An arginine, projecting from a loop amid mostly acidic neighbors, marked the binding site on endoribonuclease YbeY from Clostridium perfringens. Around it, the site took in strands bearing exposed hydrophobic side chains and part of a helix.

The target sequence was: MIFIDNRQNKFEVTEELTKKLEEVISFVLKEEKVKEDCEVSLVFVDNEEIRGINNETRGIDRATDVLSFPMIDYPEDKVYKDVYLEHEFDKCYFDGDELILGDIVLSLERTKEQSIEFNHSFEREACYLVTHSVLHLLGYDHMEEEEKARMRGREEELLGKLNITRES

The starting design, a 64-residue minibinder, was: SSEPFRGMNEAETLAAFPQAWHAYLTASKFAMQNGESEEVIQAIRDAYDETVAGLQERIAEVLQ

The two are predicted to dock like this:
Amino acid sequence: MIFIDNRQNKFEVTEELTKKLEEVISFVLKEEKVKEDCEVSLVFVDNEEIRGINNETRGIDRATDVLSFPMIDYPEDKVYKDVYLEHEFDKCYFDGDELILGDIVLSLERTKEQSIEFNHSFEREACYLVTHSVLHLLGYDHMEEEEKARMRGREEELLGKLNITRES
Amino acid sequence: SSEPFRGMNEAETLAAFPQAWHAYLTASKFAMQNGESEEVIQAIRDAYDETVAGLQERIAEVLQ
């Protein structure tokens, strides 16, 4: 289940947008071989609020486009499909029957700014950032150049399969 | 206040911030799903803000 929590009023959040983002999350989880029914929280904020959360949780007093809070631990250089395909998670990782993957906080204000900067639709940019964030919830990282290339390549592949092109 | 966090070292205190955020979101989600009033939802946010302030005070103490 994807729980949507809209905390901003600068941009309209349509049912069409939320359905699309739910489809993106579900598709990425399927492509990454996640077998469990999952819970993901998706929180929409503005730049002021994401700056506050970034400062509170990471000590960085600046706005960003997205924050990801994974609840699953991954070994160094490993992602979900590397280590958890045959794993039985303890009950404490579940809310009911759903595996808690974590939280995504998305600034729709920053999303709009970036859509203009990169010459994409607002929806295209939102889908990109959510794809990026789900990969983080699954253990992808971009601290090292090799990890960065792996994550970027996977993002482009997934967006291509979703028919989310640079023009959409 | 930092009093609830006495005895926590730097690593424990830093790890508590994302944990507080997730616990807050979980409580907020359940309140919204149960149709709780805006006052209840705000009280949950206020409790989170107080926790963060206490953790911020605690991390400052540890770094002294």
């Amino acid at each position: 289940m994807i729980f949507i929590d809209n905390r901003q009023n600068k941009f309209e959040v349509t049912e069409e947008l939320t359905k699309k983002l739910e489809e993106v999350i579900s598709f990425v989880l399927k492509e990454e071989k996640v077998k469990e029914d999952c819970e993901v929280s998706l929180v929409f904020v503005d730049n002021e609020e994401i700056r506050g959360i970034n400062n509170e949780t990471r000590g960085i007093d600046r706005a960003t486009d997205v924050l990801s809070f994974p609840m699953i631990d991954y070994p160094e250089d490993k992602v979900y499909k590397d280590v958890y395909l045959e794993h039985e998670f303890d009950k404490c990782y579940f809310d009911g029957d759903e595996l808690i993957l974590g939280d995504i906080v998305l600034s729709l204000e920053r999303t709009k700014e970036q859509s203009i900067e990169f010459n994409h639709s607002f929806e295209r940019e939102a889908c990109y950032l959510v794809t990026h964030s789900v990969l983080h919830l699954l253990g992808y990282d971009h601290m090292e150049e090799e990890e960065k290339a792996r994550m970027r390549g996977r993002e482009e592949e997934l967006l291509g399969k979703l028919n989310i092109t640079r023009e959409s | 206040s930092s009093e609830p966090f006495r005895g926590m070292n730097e690593a424990e205190t830093l790890a508590a911030f994302p944990q507080a955020w997730h616990a807050y979101l979980t409580a907020s989600k359940f309140a919204m799903q149960n149709g709780e009033s805006e006052e209840v939802i705000q009280a949950i946010r206020d409790a989170y803000d107080e926790t963060v302030a206490g953790l911020q005070e605690r991390i400052a103490e540890v770094l002294q």

The structures and effects on binding described here came from computation, so they are plausible estimates rather than measurements.

At the start, the binder's first helix supplied most of the interface. Its W21 lay against target I53, F69 and V105, its H22 hydrogen-bonded to target D103, and its Y24 to that loop arginine, R7. Binder L25 rested on the target's strands, and binder K29 formed salt bridges with target E39 and D95. The second helix added contacts around target E49 and E56.

For the binder carrying Y48->I, association with the target was predicted to be less favorable than for the starting design. The tyrosine, on the second helix, had hydrogen-bonded to target E56. Isoleucine is shorter and has no hydroxyl, which may explain the decline, but the variant could not be placed reliably on the target. Y48 stayed.

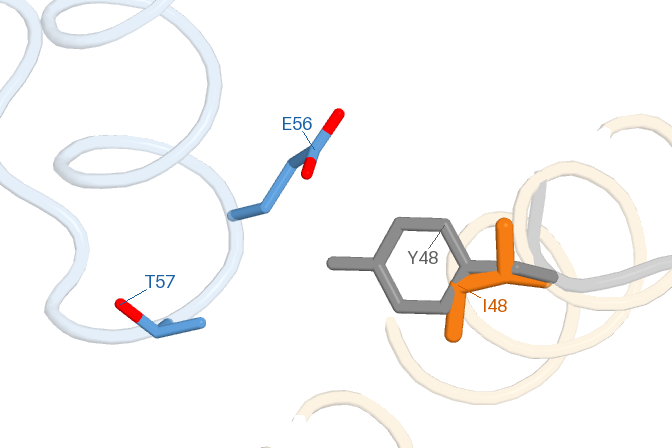
Y48->I, laid onto the earlier pose near target E56 and T57, with the old side chain gray, the new one orange and target residues blue. Only one of the repeated predictions is pictured each time, with dashes for its possible hydrogen bonds; the text goes by what most predictions agree on, which may be fewer bonds.

Carrying R45->N, the binder was expected to attach with about equal firmness. This second-helix arginine had formed a salt bridge with target E49 while sitting near the like charge of target R7. Asparagine made no lasting contact, and binder F17 lost touch with target E56. Removing an attraction and a repulsion together may have evened out. The change was not kept.

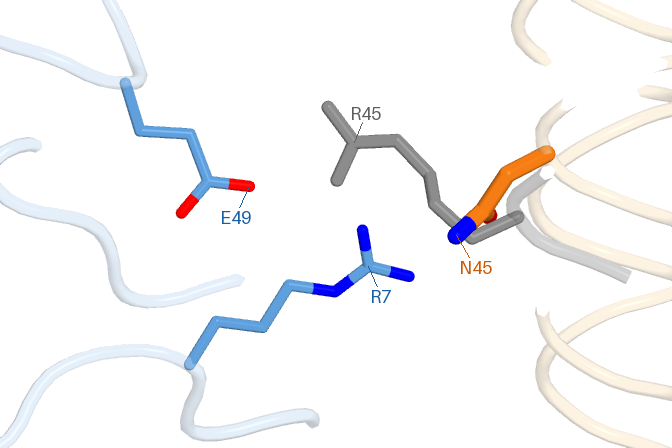
R45->N beside target R7 and E49.

L14->R was worth a look, because it improved predicted binding. Neither side chain at this first-helix position held a consistent contact with the target, and binder R45 lost its salt bridge to target E49, so the contacts did not explain the gain. Added positive charge may simply have suited an acidic surface. This became the best design so far.

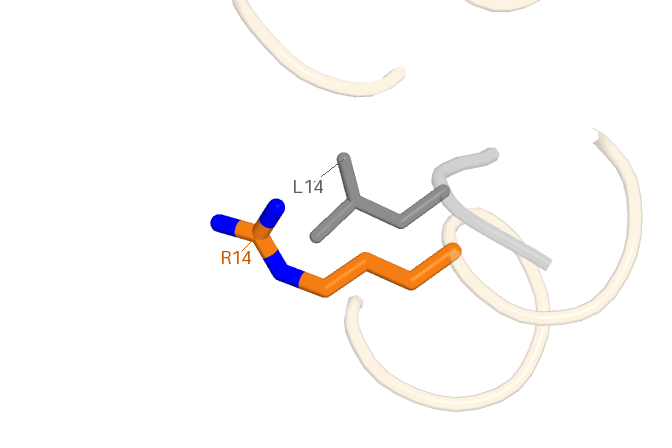
L14->R, with no target residue near enough to be drawn.

When Y24->F was introduced into the best design so far, predicted binding declined. The binder's tyrosine had both leaned against target R7 and hydrogen-bonded to it. Phenylalanine lacks only the hydroxyl, which suggested that the hydrogen bond mattered, although the variant's pose was too uncertain to confirm this. Y24 was retained.

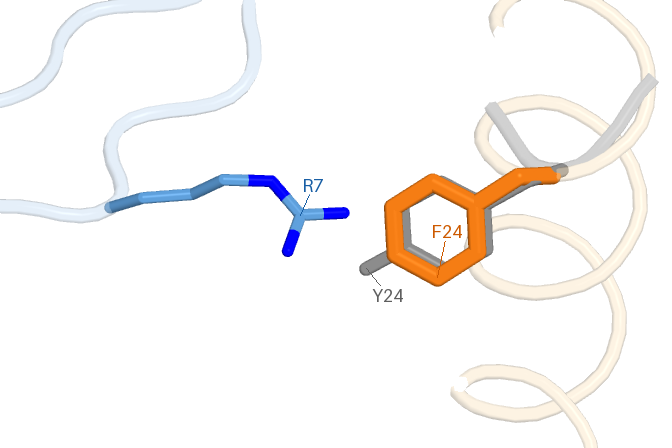
Y24->F beside target R7.

For the binder carrying W21->L, modelled association was strongly favored over the best design so far. The tryptophan had touched target I53, F69 and V105, whereas leucine touched only F69, and the binder settled into a different pose. Binder R14 now hydrogen-bonded to the backbone of target N55 and E56, and binder Y24 gained a hydrogen bond to target D5. In exchange, binder F17, Q33 and Y48 lost their respective contacts with target T57, F3 and E56. The bulky ring had perhaps kept the rest of the helix from seating well. L21 was carried forward with R14.

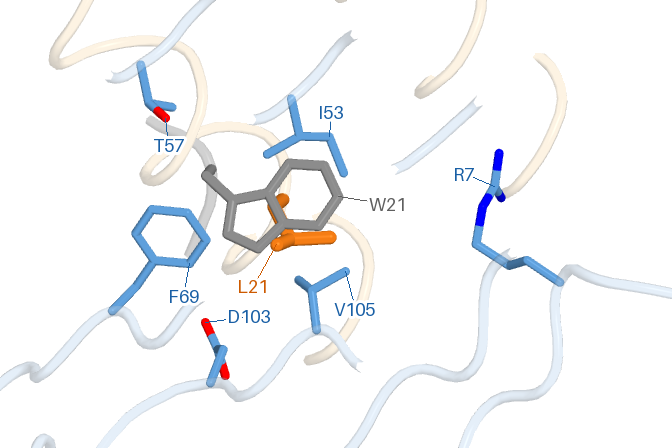
W21->L among target R7, I53, T57, F69, D103 and V105.

Carrying F17->Y, the binder was predicted to hold on about as firmly as before. The ring, on the first helix, left target E56 for I53, T57 and F69, while binder R14 replaced P18 against target T57. This looked like an even trade between similar aromatic side chains, and F17 stayed.

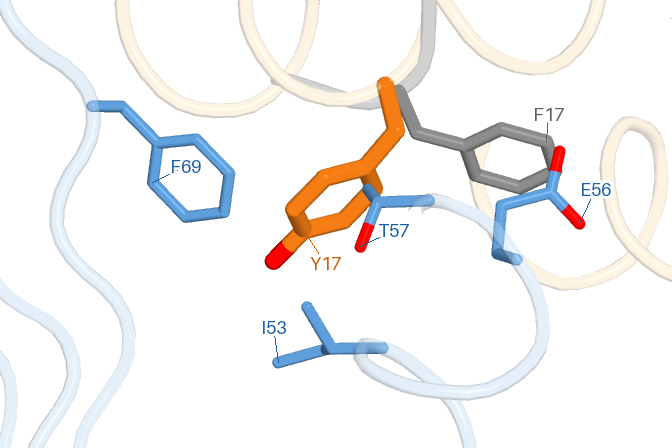
F17->Y near target I53, E56, T57 and F69.

The combination of S28->L, M32->I and Q56->R merited a look, because it left computed binding essentially unmoved. On the first helix, L28 added target D5 to the serine's contact with target F3, and I32 met F3 as methionine had. On the second, R56 replaced glutamine's hydrogen bond to target E56 with a salt bridge. Binder L25, however, lost target F3 and S41, so gains and losses may have cancelled. None of these changes was kept.

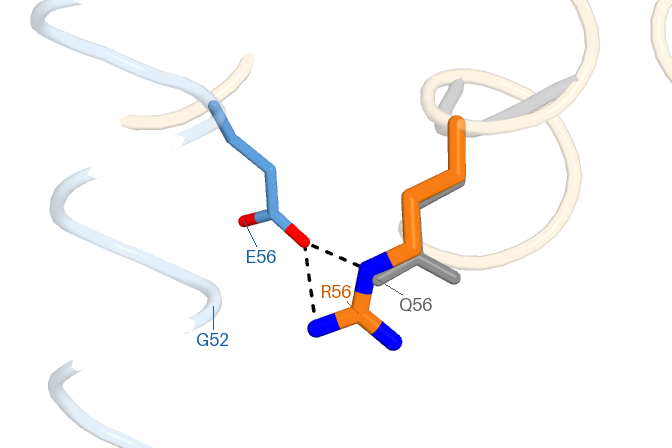
The binder's Q56->R near target G52 and E56.

When Q33->W was introduced, predicted binding held steady. The first-helix glutamine had only grazed target M1, and tryptophan found no stable partner, while binder L25 slipped off target F3 and V43. A large ring presumably offered little at the rim, with nothing to bury it against. Q33 remained.

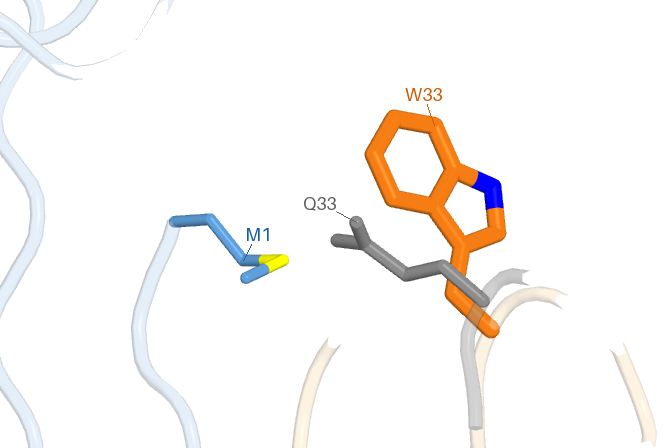
Q33->W near target M1.

For the binder carrying H22->W, computed association was disfavored relative to the best design so far. Histidine had nestled against target M71 and D103 and hydrogen-bonded to the aspartate. Tryptophan kept only the M71 contact. The larger ring probably could not present its own NH to that carboxylate, and H22 stayed.

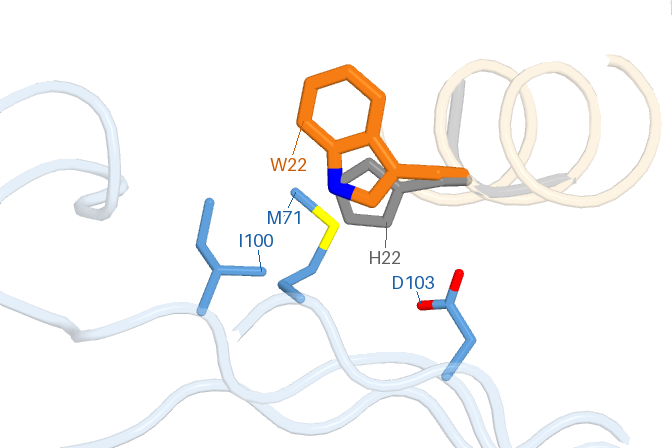
H22->W beside target M71, I100 and D103.

Carrying L25->W, the binder was expected to attach far less firmly. Leucine had sat in the middle of the interface, touching target F3, D5, S41, V43 and D103. Tryptophan lost F3 and D5, and its neighbors suffered too: binder Y24 no longer rested against target D5, nor binder S28 against target F3. The ring seemed too bulky to let the helix lie close to the strands. L25 was retained.

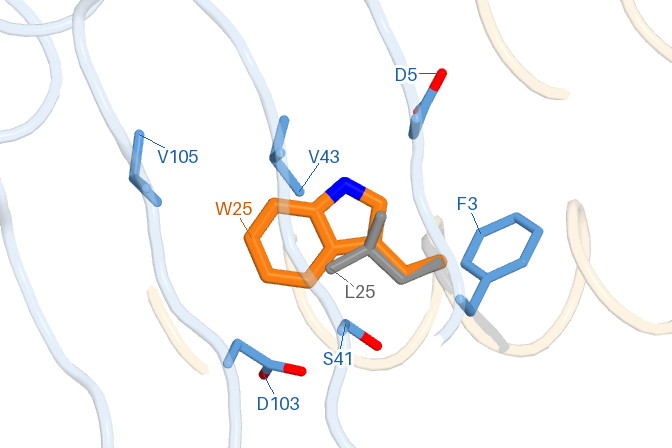
L25->W among target F3, D5, S41, V43, D103 and V105.

Together, Y24->H, K29->E and R45->K were worth a look, because they severely impaired predicted binding. Binder H24 only brushed target D5 and R7, to which tyrosine had hydrogen-bonded. Binder E29 still touched target F3, but gave up the salt bridges to target E39 and D95 and put a negative charge beside E39. Binder K45 lacked the salt bridge that arginine by then made with target D5. Charge reversal against an acidic patch was a plausible cause, but the blame could not be apportioned. The whole set was dropped.

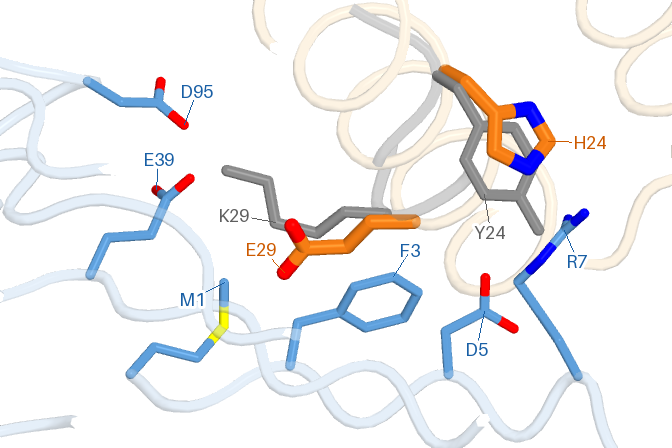
K29->E and Y24->H with target M1, F3, D5, R7, E39 and D95.

When F30->R, M32->K and I59->L were introduced together, predicted binding improved. On the first helix, R30 formed a salt bridge with target D95, which phenylalanine had merely lain against. Binder K32 preserved methionine's contact with target F3 and added a salt bridge to target D5, as lysine's long hydrocarbon stem and charged tip allow. On the second helix, L59 just skimmed target E56, where isoleucine had made no regular contact. Binder R45 lost its bridge to target D5, and binder L25 lost target F3 and V43. The new charge pairs probably outweighed these losses, though no change was tested alone. All three entered the best design so far.

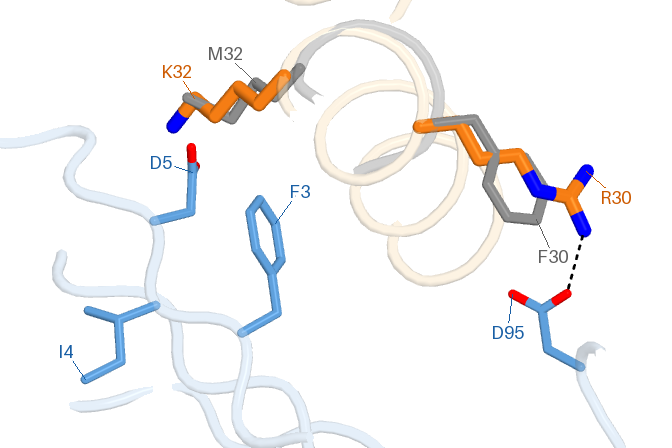
M32->K and F30->R with target F3, I4, D5 and D95.

For the binder carrying R14->Y, F17->V and Y24->F, modelled association was strongly disfavored. Binder Y14 lay along target E56, T57 and G59 but lacked arginine's hydrogen bonds to the backbone. Binder V17 kept target E56 and added T57. Binder F24 still touched target D5 and R7 without hydrogen-bonding to either. A restored salt bridge from binder R45 to target D5 came with a close approach to the like-charged R7. The lost hydrogen bonds were the likeliest cause, consistent with the earlier Y24->F result, although each change's share was unknown. None was kept.

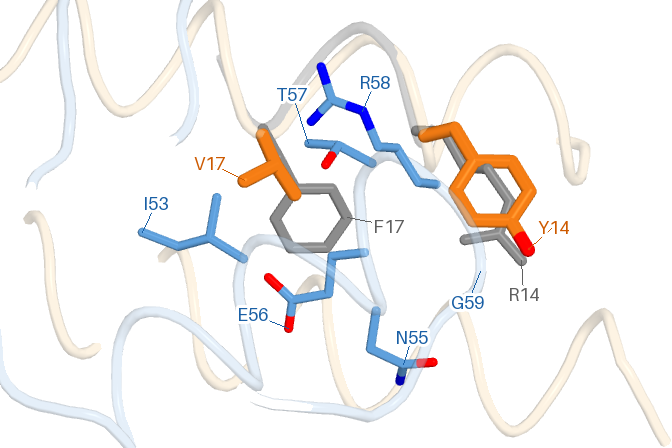
R14->Y and F17->V near target I53, N55, E56, T57, R58 and G59.

Carrying L59->H, the binder was predicted to attach less firmly. Histidine pressed against target E56 and hydrogen-bonded to it, where leucine had hardly reached, but binder Q56 lost its own bond to that glutamate. Contacts around binder F17 and L25 also rearranged. The new hydrogen bond may only have displaced a better one. L59 stayed.

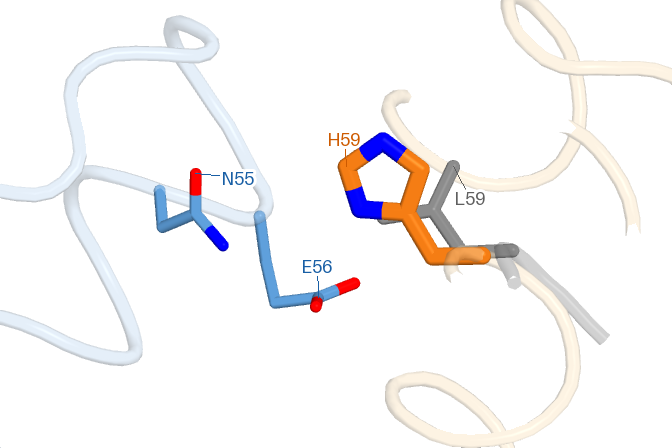
L59->H beside target N55 and E56.

The set S28->L, K32->I and A60->E deserved a look, because it did not appreciably move predicted binding. Binder L28 again reached target F3 and D5, while binder I32 kept F3 but gave up the salt bridge to D5. Binder R45 took over that bridge, which may have compensated. Position 60, on the second helix, had no settled contact before or after. These changes were not carried forward.

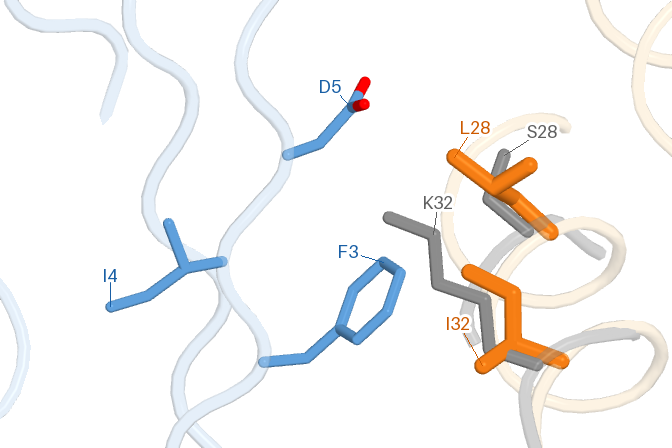
K32->I and S28->L with target F3, I4 and D5.

When P18->Y was introduced into the best design so far, computed binding held steady. The first-helix proline had touched target T57 and F69. Tyrosine spanned target F69, M71 and D103 and hydrogen-bonded to D103, but binder L21 lost its contact with F69. The ring may have gained ground at its neighbor's expense, and P18 remained.

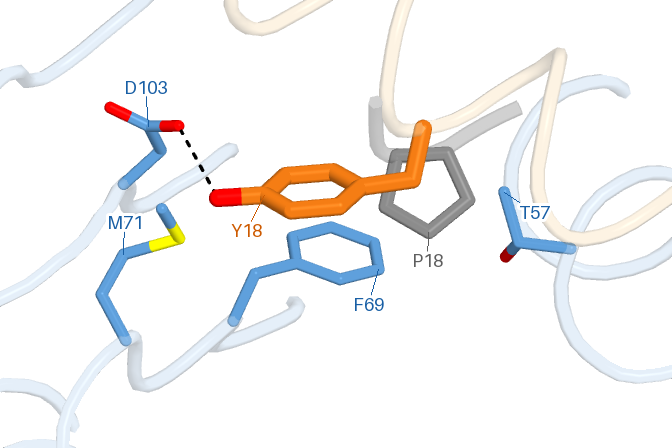
P18->Y among target T57, F69, M71 and D103.

For the binder carrying F17->D, association was predicted to be far less favorable. Phenylalanine had rested on target E56, whereas aspartate ended up against target F69 and near the negative charge of target D103. The binder moved, so that its R14 lost the backbone hydrogen bonds and its R6 met target F118, H120 and E125. Since tyrosine had been tolerated here, the trouble was probably the added charge, the missing ring or both. The change was dropped.

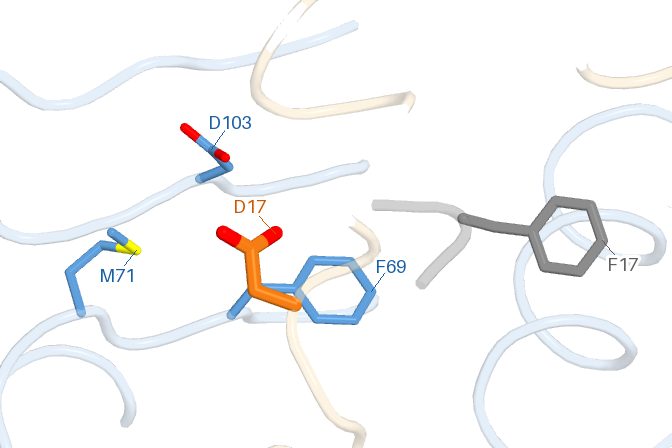
F17->D near target F69, M71 and D103, with the old binder laid onto the new pose.

The best design overall carried L14->R, W21->L, F30->R, M32->K and I59->L. It was predicted to bind far better than the start, and its interface was modelled with confidence.

Its sequence was: SSEPFRGMNEAETRAAFPQALHAYLTASKRAKQNGESEEVIQAIRDAYDETVAGLQERLAEVLQ

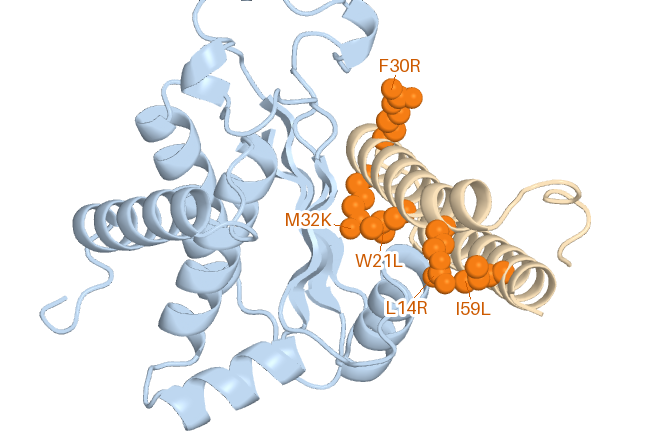
The whole final complex, with the target pale blue, the binder pale orange and the side chains that differ from the start as orange spheres.

Against this target, the predictions favored a helix with moderately sized hydrophobic side chains at its center: leucine at binder position 21 against target F69, and leucine at 25 over the strands. Around them they favored well-placed hydrogen bonds, from binder R14 to the backbone of target N55 and E56, binder H22 to target D103, and binder Y24 to target D5 and R7. Positive side chains at binder positions 29, 30 and 32 appeared to suit target E39, D95 and D5, although that evidence came only from combined changes. Binder position 17 accepted phenylalanine or tyrosine. On the second helix, Y48 and D49 met target R7, and Q56 met target E56.

The predictions argued against tryptophan at binder positions 21, 22 or 25, removing the hydroxyl of Y24, isoleucine at 48, histidine at 59, and an acidic residue at 17 or, probably, 29. Larger side chains at 18, 28 and 33 brought no evident gain. Extra contacts seemed to count for little when they displaced those a neighbor already made.